# A nanobody against a FabZ family dehydratase

The target is a 3-hydroxyacyl-ACP dehydratase FabZ family protein from Bdellovibrionota.

Target sequence: MLETILNNIPQREPFLFIENIVERSEDSITTSKKLTGEEDFFRGHFPGRPVFPGVLMCEAIFQTGALLMALKGQSAGNNKTAVVSRIQNAKFKNMAKPGDLLMITVDFVETLANASFMKGKITSNGKTVMSIEFAATLVENGDV

Starting nanobody, numbered sequentially: EVQLVESGGGLVQAGGSLRLSCVASGITGDIKIMAWYRQPPGNERDWVATISDQFKEYADSVKGRFTVSRDNAKNTLYLQMNSLEPEDTATYYCWDHDRDIWGQGTLVTVSS

A model of the two together, with the target as the first chain:
């Protein structure tokens, strides 16, 4: 599970925010992140009141989207990197905190002009934590 | 409509074991991701365990003591709870992730 993630996306600790593949299909993937409270960003966000930062929620979604792209087009993809090219309609509906299991789902929508358009959602405790629309492209590793 | 019904709750002594069941009825497609949550008296609902075909994960407070499993032929989710502690006292709920539906809950009381 983690080995598949590490083989298909370039991010590593301390900037890796997905831990397992929970479910996948041709056009959808769900990953997970267990929030323990020991993550270093909780020391600053916020002292005495730990809340998982919204921008890191976006990054977890983007890493999941990159994983979906790699698994869909993987027959050739050993020297390419997924880069986010568009972010739209980010909605933050509920907080996530230590003890939560985050379920990060990305659905492929379509490819237009060499970009993959996707929808992302994080759920926890039976509630939507956030949703977002975004696009990413595969670029040659030398172009990043 | 898919409905979830939990059962198997009750009163048990500390150190004891209990097995909860959650039967899904009205199935019109695959059940992929299921979870157990619990709400201790007077407290927020806490995550307990999640299962899919290739994935199981547990809250740290129950890891090693609780085992989540399911029988796809019966559309039934189970939670085997061993070495129960008074802190495990709660109403236990099952949840279908993709359909976003909850059962009505089953009460577990662990006496000291």
């Amino acid at each position: 599970m983690l080995e598949t993630i590490l083989n298909n996306i370039p991010q590593r600790e301390p900037f890796l925010f997905i831990e397992n593949i929970v479910e996948r299909s041709e056009d959808s993937i769900t990953t997970s992140k267990k929030l323990t409270g020991e993550e270093d960003f909780f020391r600053g966000h916020f002292p005495g009141r730990p809340v998982f930062p919204g921008v890191l929620m976006c990054e977890a979604i983007f890493q999941t989207g990159a994983l979906l792209m790699a698994l869909k087009g993987q027959s050739a993809g050993n020297n390419k990197t997924a880069v986010v090219s568009r972010i739209q309609n980010a909605k933050f509906k509920n907080m996530a905190k230590p003890g939560d299991l985050l379920m990060i789902t990305v659905d492929f929508v379509e490819t237009l002009a060499n970009a993959s358009f996707m929808k992302g959602k994080i759920t926890s405790n039976g509630k939507t934590v956030m949703s977002i629309e975004f696009a990413a492209t595969l670029v040659e590793n030398g172009d990043v | 409509e898919v409905q979830l019904v939990e059962s198997g709750g009750g009163l048990v002594q500390a150190g004891g074991s209990l097995r909860l069941s959650c039967v899904a009825s009205g199935i019109t497609g695959d059940i992929k991701i299921m979870a157990w949550y619990r709400q201790p008296p007077g407290n927020e609902r806490d995550w307990v365990a999640t299962i899919s075909d290739q994935f199981k994960e547990y809250a740290d407070s129950v890891k090693g003591r609780f085992t989540v499993s399911r029988d796809n032929a019966k559309n039934t989710l189970y939670l085997q709870m061993n070495s129960l502690e008074p802190e495990d006292t709660a109403t236990y709920y099952c949840w279908d992730h993709d359909r976003d539906i909850w059962g009505q809950g089953t009460l577990v009381t662990v006496s000291s």

Every structure and binding outcome here is computed rather than measured.

## CDR2 and its neighbours

The first mutant changes E to P at position 57 in CDR2 and W to F at position 95 in CDR3. E57 rests against target K34, and W95 against target G126. In the prediction, it looks like a far worse binder than the starting design, and it has no reliable placement. Proline removes a negative charge beside a lysine and restricts the backbone, while phenylalanine offers a smaller ring, so either could be responsible.

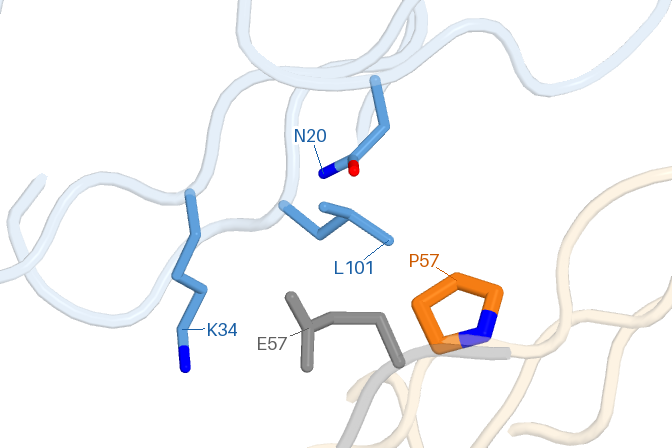
E to P at position 57 near target K34, with the old side chain gray, the new one orange and target residues blue. In every panel, a dashed line is a polar contact in that particular model; the text counts only contacts that most of the models share.

Next come S to A at position 52, D to F at position 53 and Y to I at position 58. S52 hydrogen-bonds to the backbone of target V22, D53 lies near the like-charged target E23, and the Y58 backbone bonds to target K34. We'd expect much weaker binding than the starting design's. The pose is uncertain, but losing the serine hydroxyl may outweigh any relief of charge repulsion.

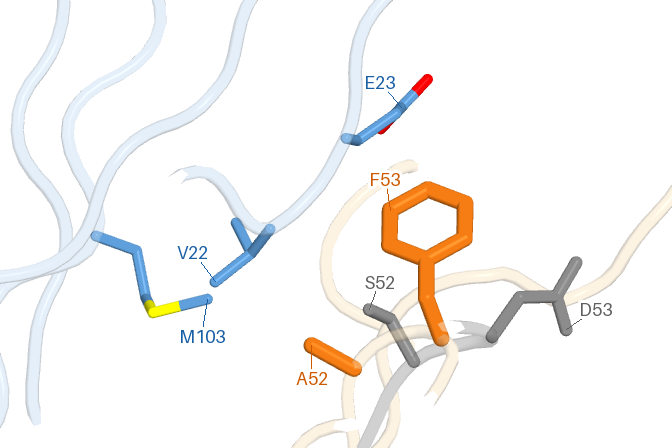
S to A at position 52 and D to F at position 53, near target V22 and E23.

Another mutant combines K to R at position 32 in CDR1, F to Q at position 55 and E to Q at position 57. K32 touches target E23, F55 covers target N20, V22 and S32, and E57 meets target K34. By the prediction, it probably binds far less strongly. No dependable pose emerges, although replacing the phenyl ring with a polar amide is a plausible cost.

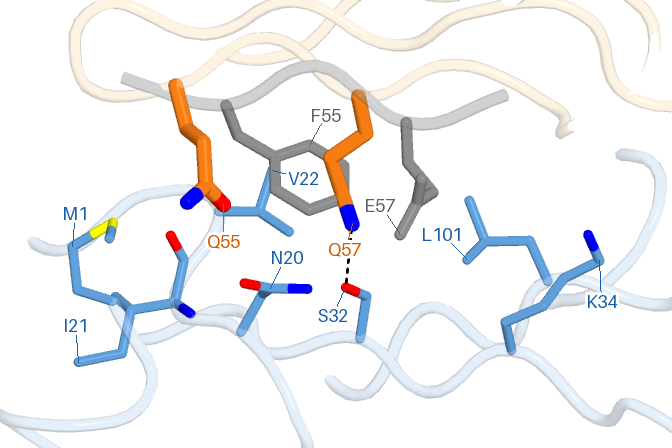
F to Q at position 55 and E to Q at position 57, near target V22, S32 and K34.

Now take I to L at position 33, S to L at position 52 and F to K at position 55. I33 nestles among target V22, E23, T30 and M103, while S52 and F55 also meet target V22. The modelled interface is plausibly much less stable, and its geometry is unresolved. Three neighbours of one valine change together, so none can be singled out.

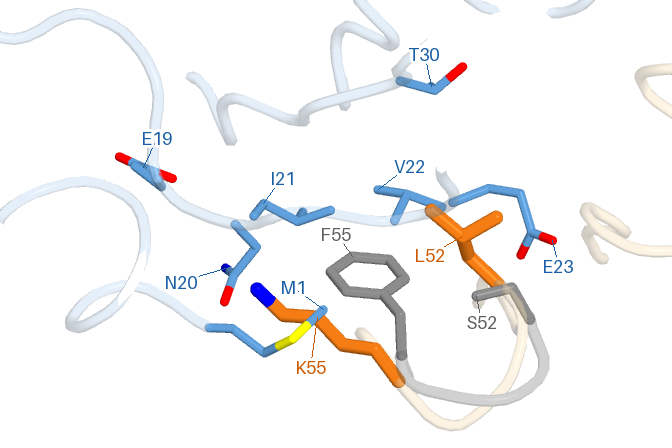
S to L at position 52 and F to K at position 55 near target V22, overlaid on the earlier design's pose.

## Around target I21 and V22

Consider Q to I at position 54, where the CDR2 glutamine only grazes target M1. Swapping in isoleucine is predicted to make a stronger binder, and this mutant becomes the current lead. I54 settles against target I21 and V22, probably because a branched hydrocarbon can bury their nonpolar surface better than an amide can.

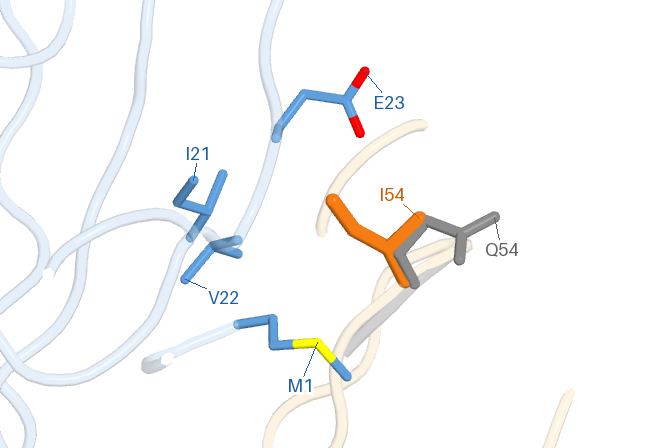
Q to I at position 54, with target M1, I21 and V22.

The next substitutions are S to T at position 52 and F to Y at position 55. In the current lead, S52 both touches and bonds to target V22, and F55 reaches target N20, V22, S32 and L101. The computation places this mutant far below the current lead. T52 keeps the serine's contacts, while Y55 gains a hydrogen bond to target S32 and loses target L101. These modest shifts do not readily explain so large a drop.

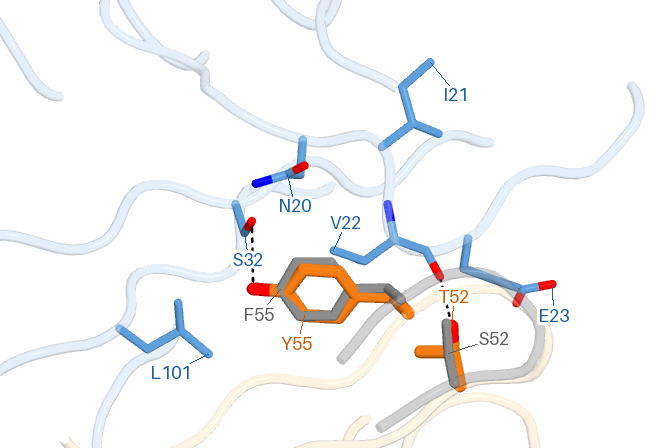
S to T at position 52 and F to Y at position 55, near target V22, S32 and L101.

We then meet I to R at position 33, F to I at position 55 and D to P at position 100. I33 and F55 flank target V22, whereas D100 in CDR3 only brushes target G126. As modelled, this looks like a much worse binder than the current lead, with no trustworthy pose. Arginine may be ill suited beside target V22 and M103, though the lost ring or the proline could also matter.

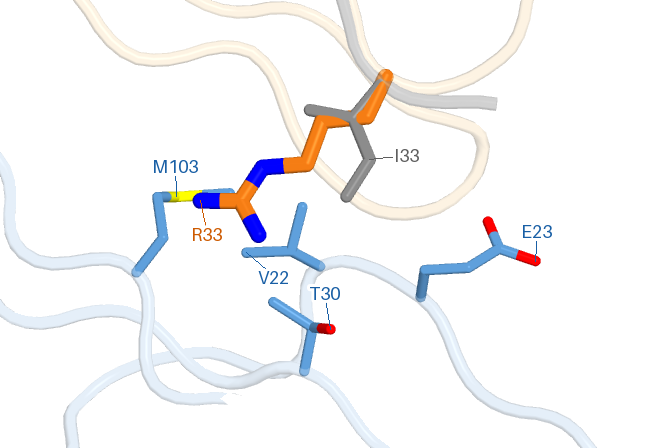
I to R at position 33 near target V22 and M103, overlaid on the earlier design's pose.

The following mutant has K to A at position 32, I to V at position 33 and Y to F at position 58. K32 contacts target E23, I33 spans target V22, E23, T30 and M103, and Y58 holds target K34 through its backbone. We'd expect binding far weaker than the current lead's. The placement is doubtful, but the shorter CDR1 side chains may leave a gap.

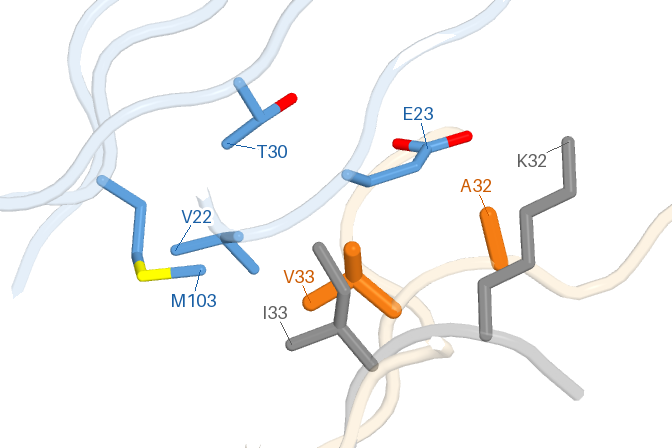
K to A at position 32 and I to V at position 33, near target V22, E23 and M103.

With I to K at position 54, a charged side chain replaces the one lying against target I21 and V22. This mutant probably binds less strongly, according to the model. K54 only skims target M1, while I33 loses target T30 and S52 fits less closely against target V22. As with glutamine, a polar tip seems a poor match for this nonpolar patch.

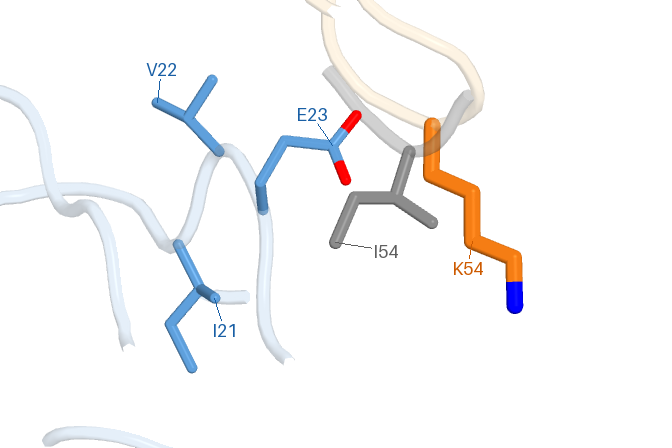
I to K at position 54, beside target I21 and V22.

## From target K34 to M103

Y to H at position 58 alters the residue whose backbone bonds to target K34. The predicted interface is plausibly as stable as before, and the current lead stays. H58 makes the same bond, which suggests that the backbone matters more here than the type of ring.

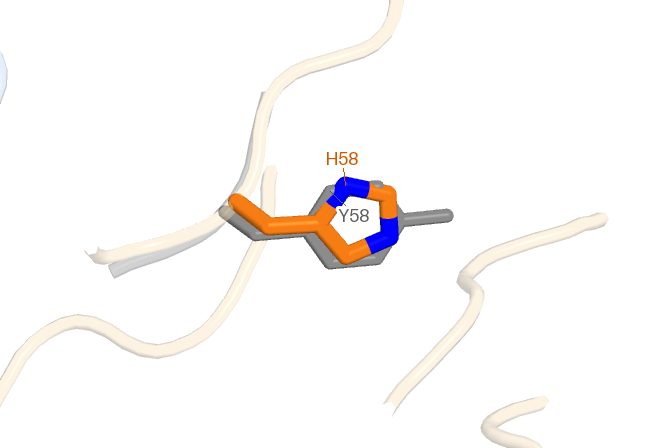
Y to H at position 58, with no target residue close enough to be drawn.

In CDR3, a mutant pairs H to Y at position 97 with D to N at position 100. H97 touches target M103 and hydrogen-bonds to target T123, while D100 has only a glancing contact with target G126. Swapping in both is expected to give a stronger binder, and it becomes the current lead. Y97 spreads over target T30, M103 and T123 and bonds to target T105. W95 gains target T123 and framework W47 gains target K34, although F55 loses target S32. N100 stays peripheral, so the larger ring is the likelier cause, though it is not tested alone.

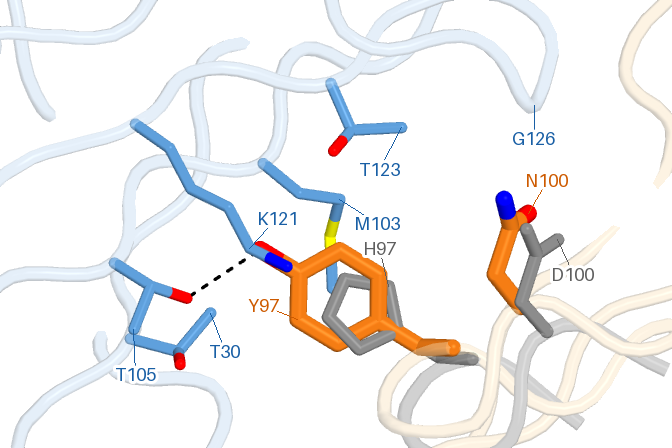
H to Y at position 97 and D to N at position 100, near target M103, T105, T123 and G126.

Next are I to E at position 54 and Y to H at position 97. I54 covers target I21 and V22, and Y97 reaches target T30, M103, T105 and T123. The computation puts this mutant well below the current lead. E54 merely grazes target M1, H97 returns to its earlier contacts, and W95 loses target T123. Reduced nonpolar contact at both sites could explain the fall.

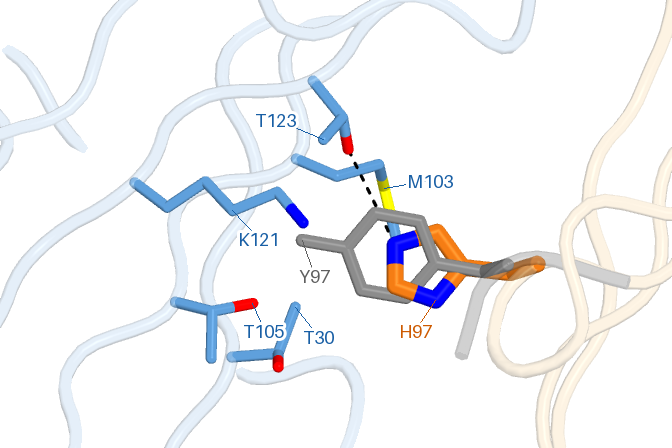
Y to H at position 97, among target T30, M103, T105 and T123.

Now come I to L at position 31, Y to F at position 97 and D to H at position 98. Neither I31 nor D98 steadily touches the target, while Y97 lies across target M103 and T123 and bonds to target T105. In the prediction, this looks like a better binder, and it takes over as the current lead. F97 keeps only target M103 and T123, and L31 makes no steady contact. H98 leans against target E23 and hydrogen-bonds to it, K32 leaves that glutamate, and F55 regains target S32. Histidine plausibly suits an acidic neighbour better than aspartate does, but no substitution here is isolated.

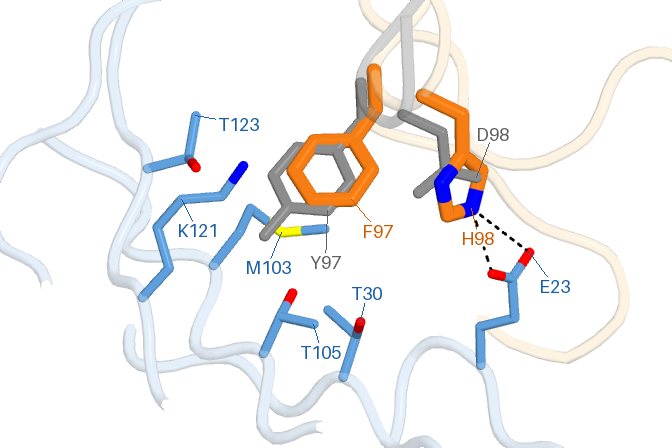
Y to F at position 97 and D to H at position 98, near target E23, M103 and T123.

## Where CDR2 and CDR3 meet the target strands

S to N at position 52 changes only the residue bonded to the backbone of target V22. We'd expect much weaker binding than the current lead's, and the model finds no convincing pose. Asparagine can also form hydrogen bonds, so its size or geometry is the likely problem.

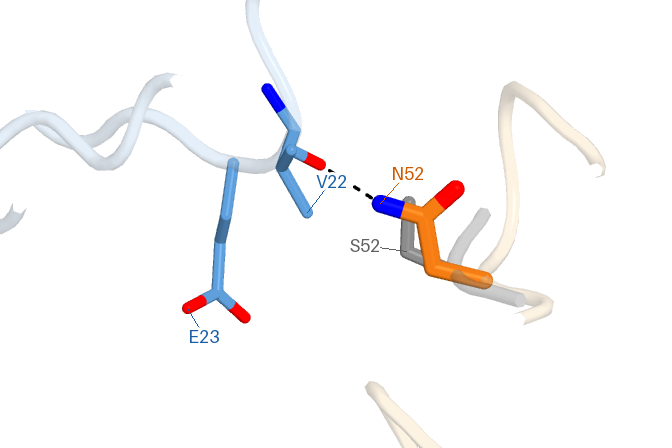
S to N at position 52, beside target V22 and E23.

F to L at position 97 replaces the ring resting on target M103 and T123. By the prediction, this mutant probably binds much less strongly. L97 keeps target M103 but loses target T123. Being nonpolar is apparently not enough, and a broad, flat ring seems to bridge the two residues best.

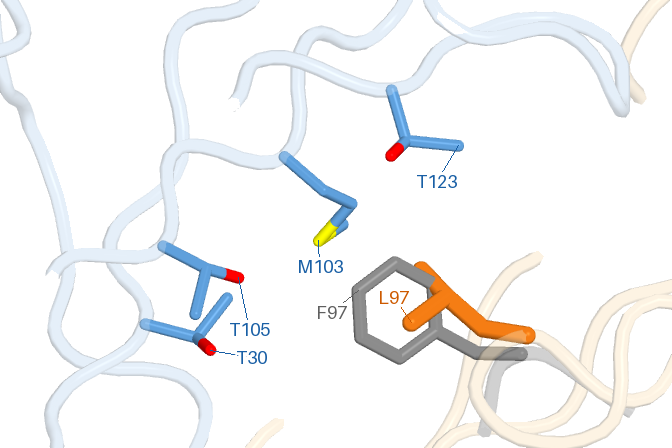
F to L at position 97, near target M103 and T123.

Another mutant joins T to H at position 50 with Y to N at position 58. T50 touches target L101, and the Y58 backbone bonds to target K34. The modelled interface is plausibly far less stable. H50 reaches target M103 as well as L101, and N100 bonds to the backbone of target G126. However, N58 loses its steady contact, and I33, F55 and E57 lose target M103, S32 and K34 respectively. The bulkier histidine may crowd its neighbours, or asparagine may shift the backbone.

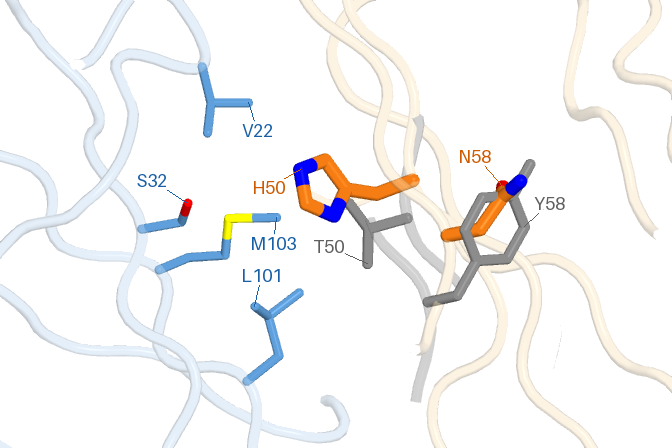
T to H at position 50 and Y to N at position 58, near target S32, L101 and M103.

Consider I to M at position 33, T to N at position 50 and S to N at position 52. I33 touches target V22, E23 and M103, T50 meets target L101, and S52 bonds to target V22. Swapping in all three is predicted to leave a far weaker binder, without a reliable pose. N52 has a similar effect alone, so we learn little about the other two.

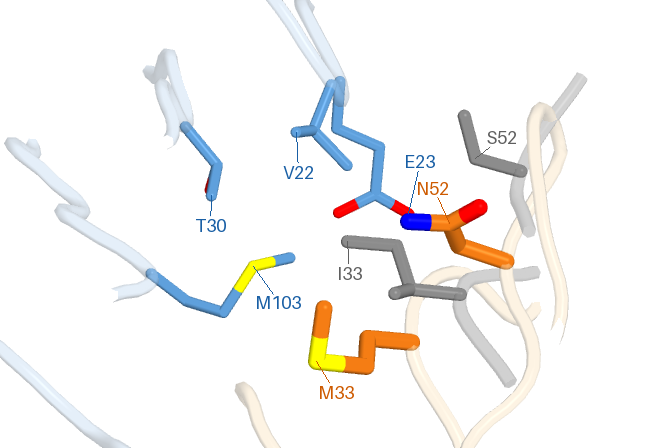
I to M at position 33 and S to N at position 52, near target V22, E23 and M103.

## What this target wants from a binder

The best design carries L31, I54, F97, H98 and N100. It is predicted to bind far better than the starting nanobody, with a confidently modelled interface.

Final sequence: EVQLVESGGGLVQAGGSLRLSCVASGITGDLKIMAWYRQPPGNERDWVATISDIFKEYADSVKGRFTVSRDNAKNTLYLQMNSLEPEDTATYYCWDFHRNIWGQGTLVTVSS

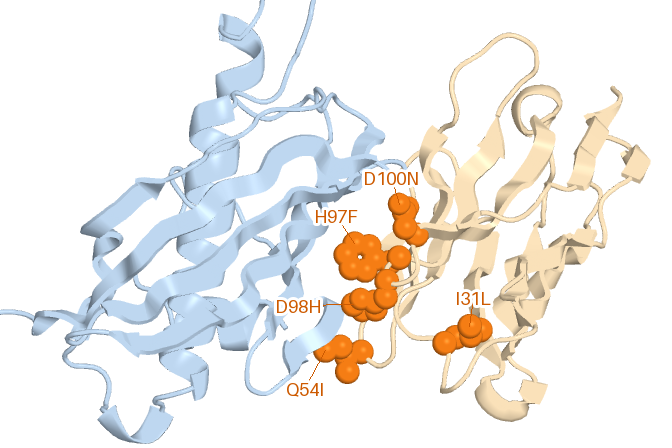
The final complex, with the target pale blue, the binder pale orange and side chains that differ from the start as orange spheres.

The predictions favor nonpolar cover for the target's exposed strands. The clearest evidence is for isoleucine at binder position 54 against target I21 and V22, a large aromatic ring at 97 across target M103 and T123, and a small serine at 52 bonding to the backbone of target V22. Histidine at 98 facing target E23 is also favored, though only in combination.

They also favor keeping I33, T50 and F55, but these change only alongside other substitutions. Around target K34, the best design retains W47, E57, a salt bridge from D60 and a backbone bond from position 58, which accepts tyrosine or histidine. Y37, W95 and W102 hold the target loop at N125 and G126.

The predictions argue against a charge at 54, leucine at 97 and asparagine at 52. They also caution against judging a substitution by a new hydrogen bond alone, since mutants that gain one can still be modelled as much weaker binders.